User: How can a nanobody cover exposed hydrophobic side chains while accommodating charges of both signs around them? That is the problem at this site on holo-[acyl-carrier-protein] synthase from an unclassified Spiroplasma.

Target: MIKSGIDIIQVNRVSLEDSFVRKVLHEEEINMLNLKISVDEKKQFLAGRWAAKEAIFKAQNHTIGYNKFNIKLIDGQLKVESELKVNISLSISHEKEYAVALALVE

Starting nanobody: DVQLVESGGGLVQPGGSLRLSCAASGRTSSIYNMGWFRQAPGKEREFIGAIVVSNGRTYYALSEKGRFTISRDNSKNTLYLQMNSLRPEDTAVYYCAAVEEDSSSDGDSEMYWGQGTLVTVSS

Structure prediction before any mutation:
Amino acid sequence: MIKSGIDIIQVNRVSLEDSFVRKVLHEEEINMLNLKISVDEKKQFLAGRWAAKEAIFKAQNHTIGYNKFNIKLIDGQLKVESELKVNISLSISHEKEYAVALALVE
Amino acid sequence: DVQLVESGGGLVQPGGSLRLSCAASGRTSSIYNMGWFRQAPGKEREFIGAIVVSNGRTYYALSEKGRFTISRDNSKNTLYLQMNSLRPEDTAVYYCAAVEEDSSSDGDSEMYWGQGTLVTVSS
């Protein structure tokens, strides 16, 4: 049975304060965030990752901290590394004001 | 793929200077941004600073306080880190990193790492 979750995050709503970033992002994702150049790019990236982790939570109702999920782009496809023993297919989409994520879990 | 190779690490006395190099090769035309990180024993990898490939703009972590300078030689695809006034707490493995321009509809980028070069600051 495939379970799904979807979430939308307003880009300007996210905080770039270290405490919030460390709560949402894995260390490898923080390294990527640091290589985004503008505040707008950083917020867009963080909003996308937050939406993705909310979508995964909605699909699985897990108790794992968001910063324990490492989302990476490999060969043009998003991959999710985590402690969950499930297959997660993830899509993130951005536009100027919002980030949207869809998670499918089997 | 993109390959990154750091060099220039070594042993240096406190107060000394060292310049690290990072040569990029492979499919480098899509590289958007390059940067330097370091990792001291038992600590998380720490961001130092980065440079925008297209226009040469740099930015640094606040903790560096002007001791480190990032530059890039466009003709050689080589990133540099000039480190001055070195202190024992600067002892770490220094890593070069690069990200590609976003080329997919999902708005994400692929990140590449070098193998690292060890800098030891000790008397």

Model: All structures and binding effects here are computed predictions rather than measurements. Numbering is sequential along each chain, with no antibody scheme.

Initially, binder Phe37, Val99 and Met111 surround target Leu35, while binder Val52 and Tyr59 cover target Ile37. Binder Glu44 and Asp108 form salt bridges with target Arg22 and Arg49, respectively.

User: What does a candidate binder with glycine in place of Ser109 and leucine in place of Met111 do?

Model: Predicted binding is essentially unchanged, so the start remains the best design so far. Glycine gives up a hydrogen bond to target Lys36, and leucine trades target Asn31, Met32 and Leu35 for Glu28.

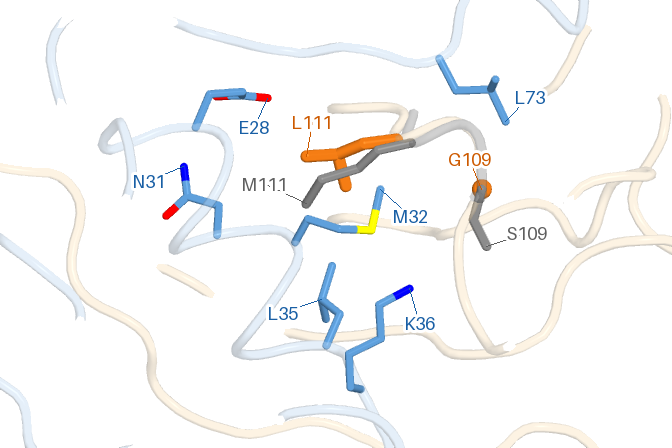
Binder Gly109 and Leu111 near target Glu28, Met32 and Lys36, with old side chains gray, new ones orange and target residues blue. Each close-up shows one of several predicted models, with close polar atoms joined by dashes; the text follows the consensus of the predictions, so the two can differ.

User: And glutamate in place of Ala50, with leucine in place of Met111?

Model: Predicted affinity falls sharply, and no reliable pose emerges. Binder Ala50 grazes target Leu35, so a charge beside that hydrophobic side chain may be costly.

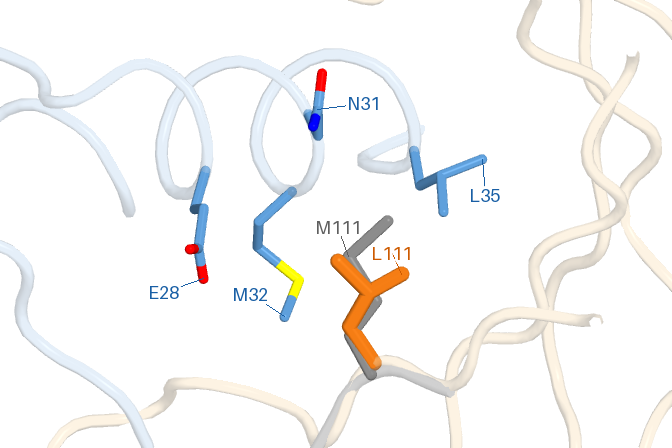
Binder Leu111, overlaid on the earlier pose, near target Met32 and Leu35.

User: Tryptophan in place of both Asp108 and Met111?

Model: Predicted binding is greatly reduced. The pose is uncertain, but tryptophan cannot keep the salt bridge to target Arg49, and two large rings may crowd CDR3.

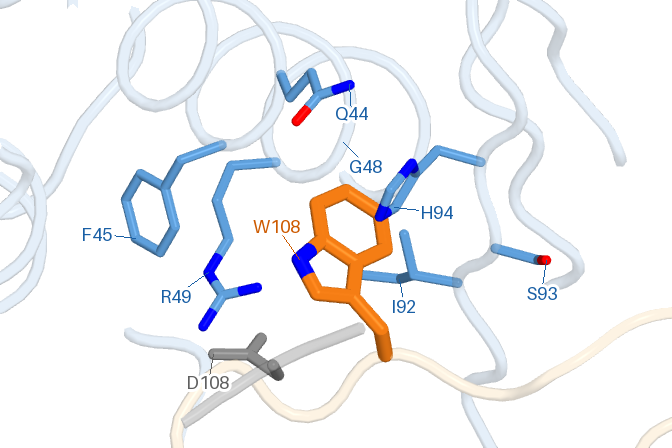
Binder Trp108 near target Phe45, Arg49 and His94.

User: Alanine in place of Gly35 and proline in place of Gly107?

Model: Predicted affinity falls, with no dependable pose. These glycines lie beside target Leu35 and His94, respectively, where small size or backbone freedom may matter.

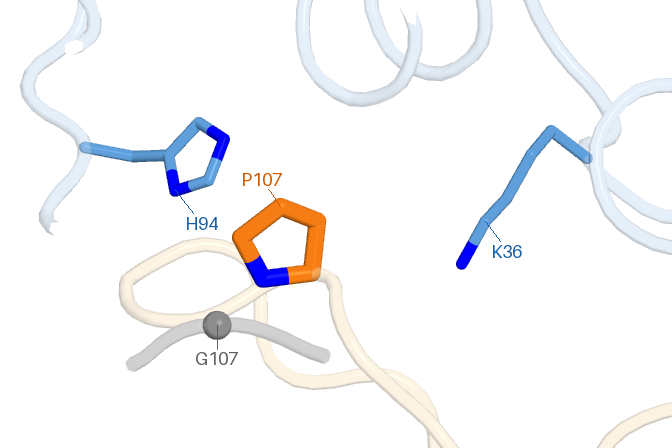
Binder Pro107 near target Lys36 and His94.

User: What about tryptophan in place of Val52, tyrosine in place of Ala97, methionine in place of Ser109 and valine in place of Glu110?

Model: This candidate's predicted binding is much reduced. Added bulk may obstruct target Ile37 and Leu35, though the unresolved pose cannot confirm that.

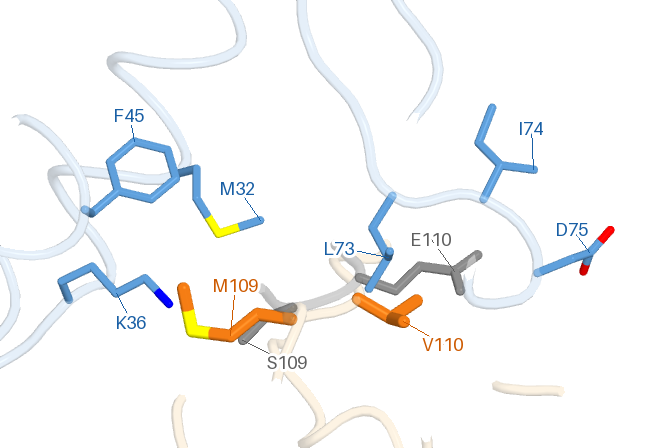
Binder Met109 and Val110, overlaid on the earlier pose, near target Lys36 and Leu73.

User: Leucine in place of Tyr32, isoleucine in place of both Asn33 and Val99, and threonine in place of Met111?

Model: Predicted affinity falls steeply, leaving the pose uncertain. The nonpolar CDR1 side chains cannot reproduce the hydrogen bonds from binder Tyr32 to target Glu41 and from binder Asn33 to target Leu35's backbone.

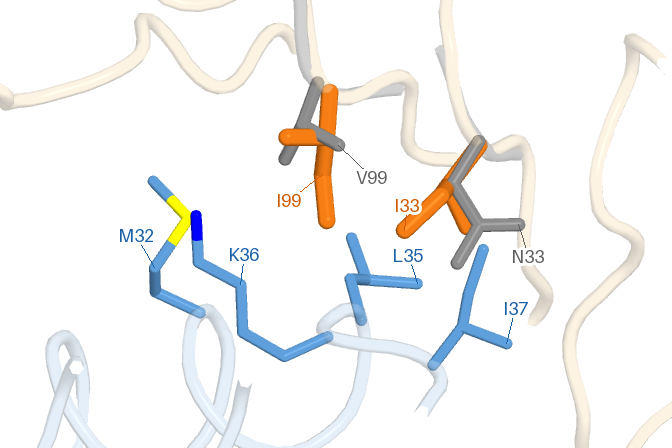
Binder Ile33 and Ile99, overlaid on the earlier pose, near target Leu35 and Ile37.

User: Glycine in place of Ser105 and serine in place of Asp106?

Model: Predicted binding is improved, making this the best design so far. Binder position 106 keeps its backbone hydrogen bond to target His94, while Gly105 has no stable partner. Binder Ser109 eases off target Met32, but binder Glu110 gains packing against target Ile74 and a hydrogen bond to target Asp75's backbone, suggesting that CDR3 settles differently.

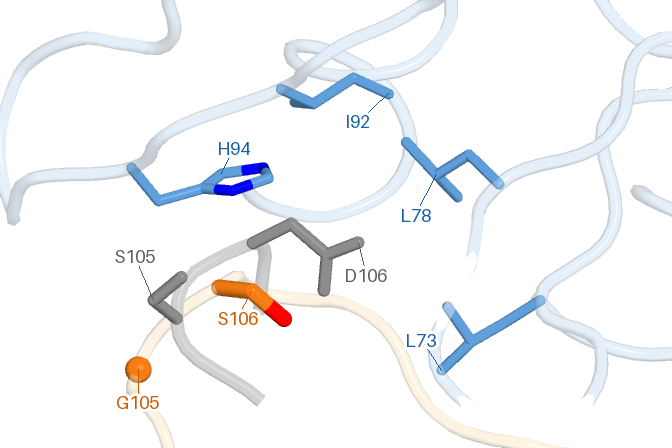
Binder Gly105 and Ser106 near target Ile92 and His94.

User: From there, isoleucine in place of Gly35, serine in place of Gly105, threonine in place of Ser106 and arginine in place of Glu110?

Model: Predicted affinity falls a long way, with no trustworthy pose. Arginine might suit target Asp75's charge, but it cannot accept hydrogen bonds as binder Glu110 can from the backbone of target Asp75 and Gly76. Isoleucine may also crowd target Leu35.

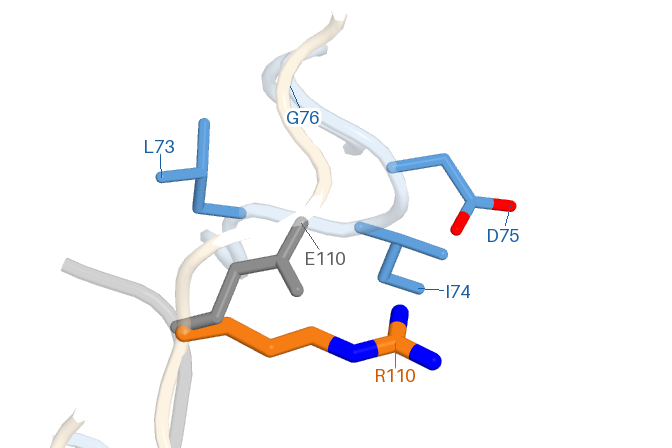
Binder Arg110, overlaid on the earlier pose, near target Asp75 and Gly76.

User: Histidine in place of Tyr32 and lysine in place of Asp108?

Model: Predicted binding is severely reduced. The placement is unclear, but lysine plausibly turns attraction to target Arg49 into repulsion.

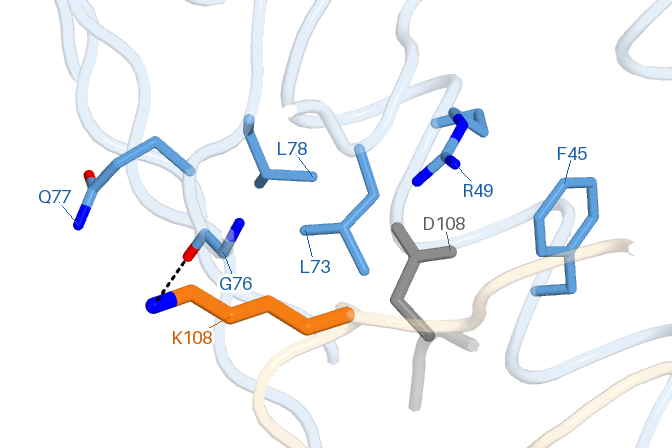
Binder Lys108 near target Arg49 and Leu78.

User: Leucine in place of Ile31 and arginine in place of Tyr32?

Model: Predicted affinity rises, and both substitutions carry forward. The hydrogen bond to target Glu41 becomes a salt bridge, adding charge attraction. That is the likelier contribution, since binder position 31 makes no lasting contact before or after, though neither substitution is tested alone.

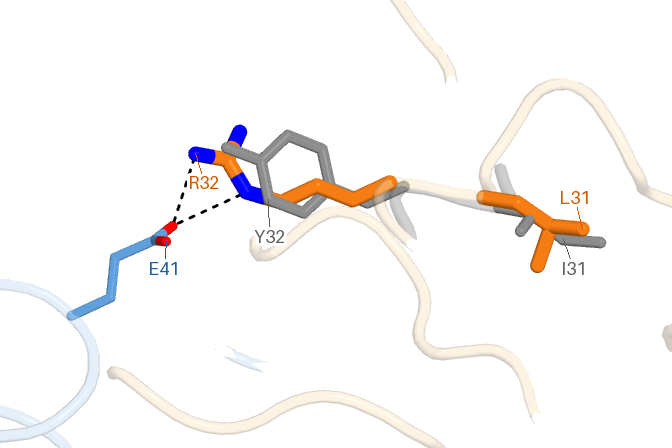
Binder Leu31 and Arg32 with target Glu41.

User: Leucine in place of Asn33, valine in place of Met34, phenylalanine in place of Tyr59 and histidine in place of Glu110?

Model: Predicted binding is greatly reduced, and the pose is unresolved. Removing binder Asn33 and Glu110 may undo hydrogen bonds to the target backbone in two separate places, at Leu35 and around Asp75.

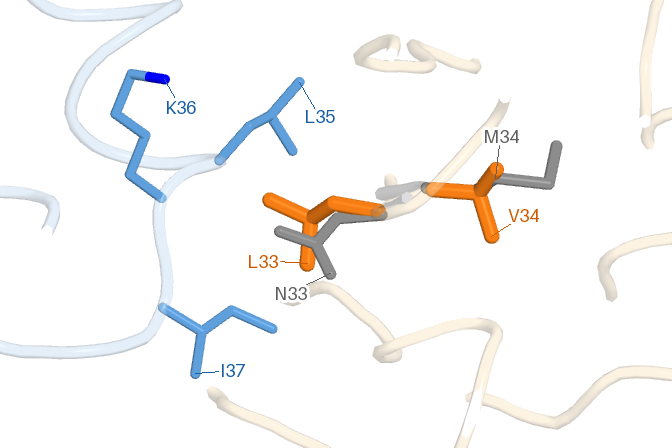
Binder Leu33 and Val34, overlaid on the earlier pose, near target Leu35 and Ile37.

User: Tyrosine in place of Arg57 and leucine in place of Met111?

Model: Predicted binding is about unchanged, so neither is kept. Binder Tyr57 reaches target Ile37, and binder Tyr59 gains packing and a hydrogen bond at target Leu35. Losses may offset this: leucine keeps only target Met32, binder Asn33 leaves target Ile37, and binder Glu110 releases target Gly76.

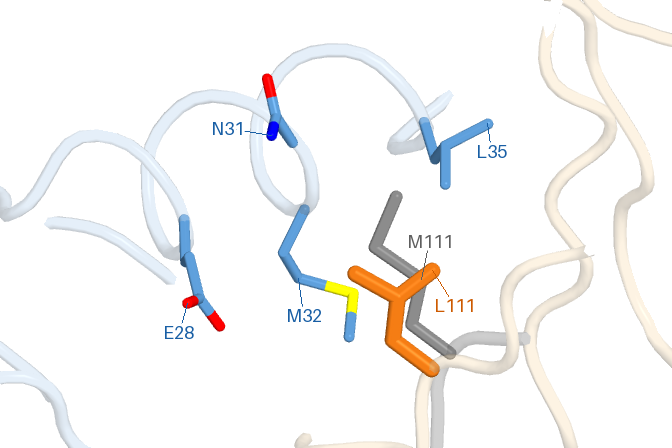
Binder Leu111 near target Asn31, Met32 and Leu35.

User: Tryptophan in place of Gly107 and leucine in place of Ser109?

Model: Predicted affinity falls sharply. Tryptophan rests against target Ile92 and His94, while leucine only brushes target Leu73. Binder Ser106 loses its bond to target His94 and binder Glu110 its packing against target Leu73, so the bulk may distort the loop.

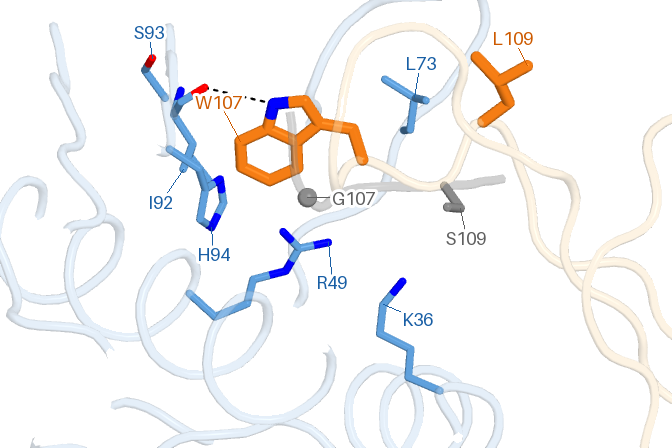
Binder Trp107 and Leu109 near target Leu73, Ile92 and His94.

User: What if it is aspartate in place of Gly107 and methionine in place of Ser109?

Model: Predicted binding is reduced. Aspartate forms hydrogen bonds with target Lys36 and His94, and methionine lies against that lysine. Yet binder Ser106 again loses its bond to target His94, suggesting that the added contacts do not repay disturbing the loop.

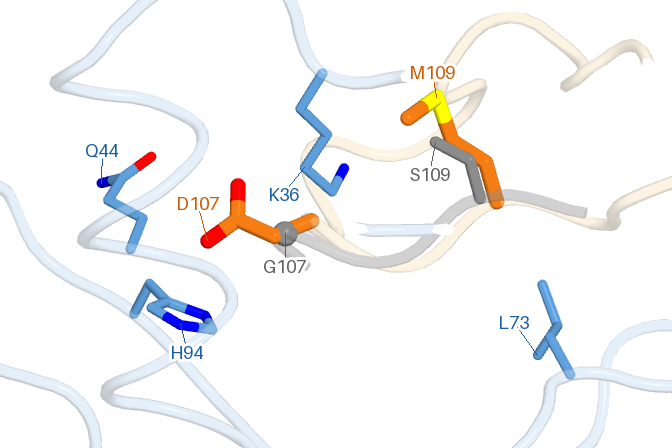
Binder Asp107 and Met109 near target Lys36, Gln44 and His94.

User: Histidine in place of Arg32 and phenylalanine in place of Ile51?

Model: Predicted affinity falls. Histidine, usually neutral, offers target Glu41 a hydrogen bond instead of a salt bridge, which fits a preference for positive charge there. Phenylalanine finds no steady partner.

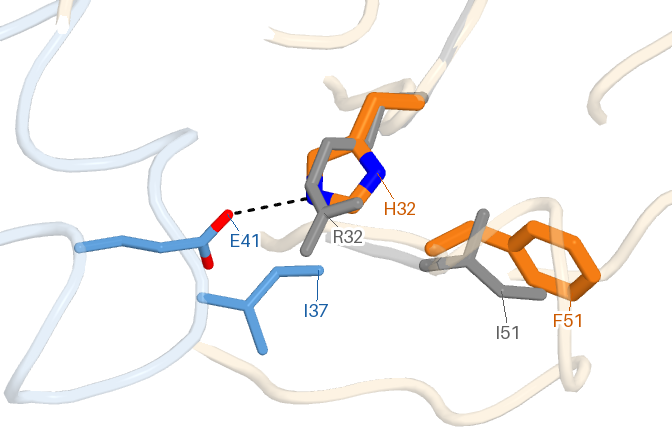
Binder His32 and Phe51 with target Ile37 and Glu41.

User: Tyrosine in place of Arg57, lysine in place of Glu101, glutamate in place of Asp102 and leucine in place of Met111?

Model: Predicted binding is improved, and this candidate becomes the best design so far. Binder Glu102, one carbon longer than aspartate, gains a salt bridge to target Lys36, while binder Lys101 has no stable contact. Binder Tyr57 and Tyr59 again engage target Ile37 and Leu35, and binder Leu111 only skims the surface. The substitutions at 57 and 111 make little difference as a pair, so adding those at 101 and 102 appears decisive, plausibly through the new bridge.

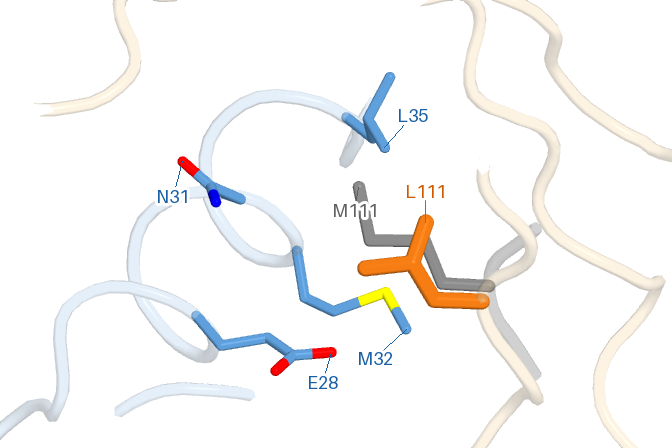
Binder Leu111 near target Glu28, Met32 and Leu35.

User: Tryptophan in place of Arg32, valine in place of Tyr57, methionine in place of Tyr59 and glutamate in place of Asp108?

Model: Predicted affinity falls. Glutamate preserves the salt bridge to target Arg49, but the one to target Glu41 becomes a hydrogen bond. Valine loses target Ile37 and methionine loses target Leu35, so several losses may contribute.

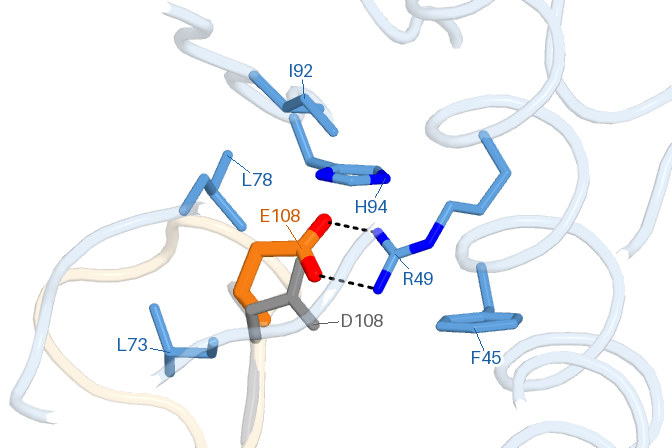
Binder Glu108 near target Arg49, Leu73 and Leu78.

User: Phenylalanine in place of Gly35, arginine in place of Tyr57, aspartate in place of Tyr59 and tyrosine in place of Glu110?

Model: Predicted binding is much reduced, without a reliable pose. The binder gives up both tyrosines covering target Ile37 and the glutamate bonded to target Asp75's backbone, while phenylalanine may crowd target Leu35.

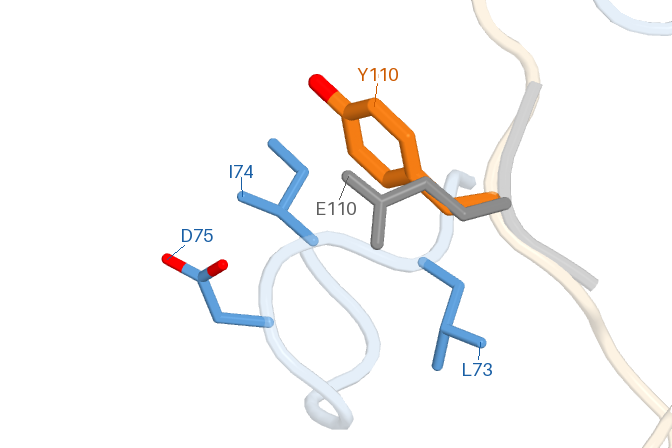
Binder Tyr110, overlaid on the earlier pose, near target Leu73, Ile74 and Asp75.

User: Glycine in place of Tyr57 and aspartate in place of Glu110?

Model: Predicted affinity falls steeply. Glycine cannot reach target Ile37, and binder Tyr59 stops packing against target Leu35. Aspartate keeps the charge but loses the bond to target Asp75's backbone and most contact with target Leu73, suggesting that length matters.

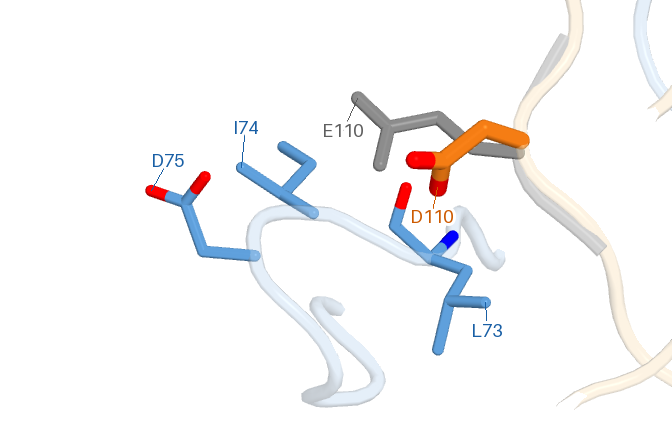
Binder Asp110 near target Leu73, Ile74 and Asp75.

User: Which design is best overall?

Model: It is the binder carrying Leu31, Arg32, Tyr57, Lys101, Glu102, Gly105, Ser106 and Leu111. Its predicted binding is greatly improved over the start, and its interface is modelled with confidence.

Final design: DVQLVESGGGLVQPGGSLRLSCAASGRTSSLRNMGWFRQAPGKEREFIGAIVVSNGYTYYALSEKGRFTISRDNSKNTLYLQMNSLRPEDTAVYYCAAVEKESSGSGDSELYWGQGTLVTVSS

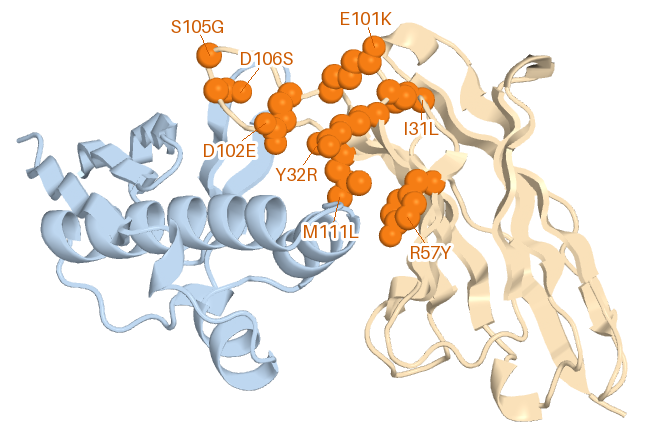
The final complex, with the target pale blue, the binder pale orange and side chains that differ from the start as orange spheres.

User: What does this target want from a binder?

Model: The predictions favor hydrophobic and aromatic cover for target Met32, Leu35 and Ile37, supplied by binder Phe37, Val52, Tyr57, Tyr59 and Val99. Around that patch they favor complementary charges: binder Arg32, Glu44, Glu102 and Asp108 opposite target Glu41, Arg22, Lys36 and Arg49, respectively. They also favor side chains that can hydrogen-bond to the target backbone, as binder Asn33 and Glu110 do.

They disfavor enlarging binder Gly35 or Gly107, removing the acid at 108, making 33 nonpolar, or replacing Glu110, even with aspartate. Because every candidate combines substitutions, these preferences for single positions remain inferences.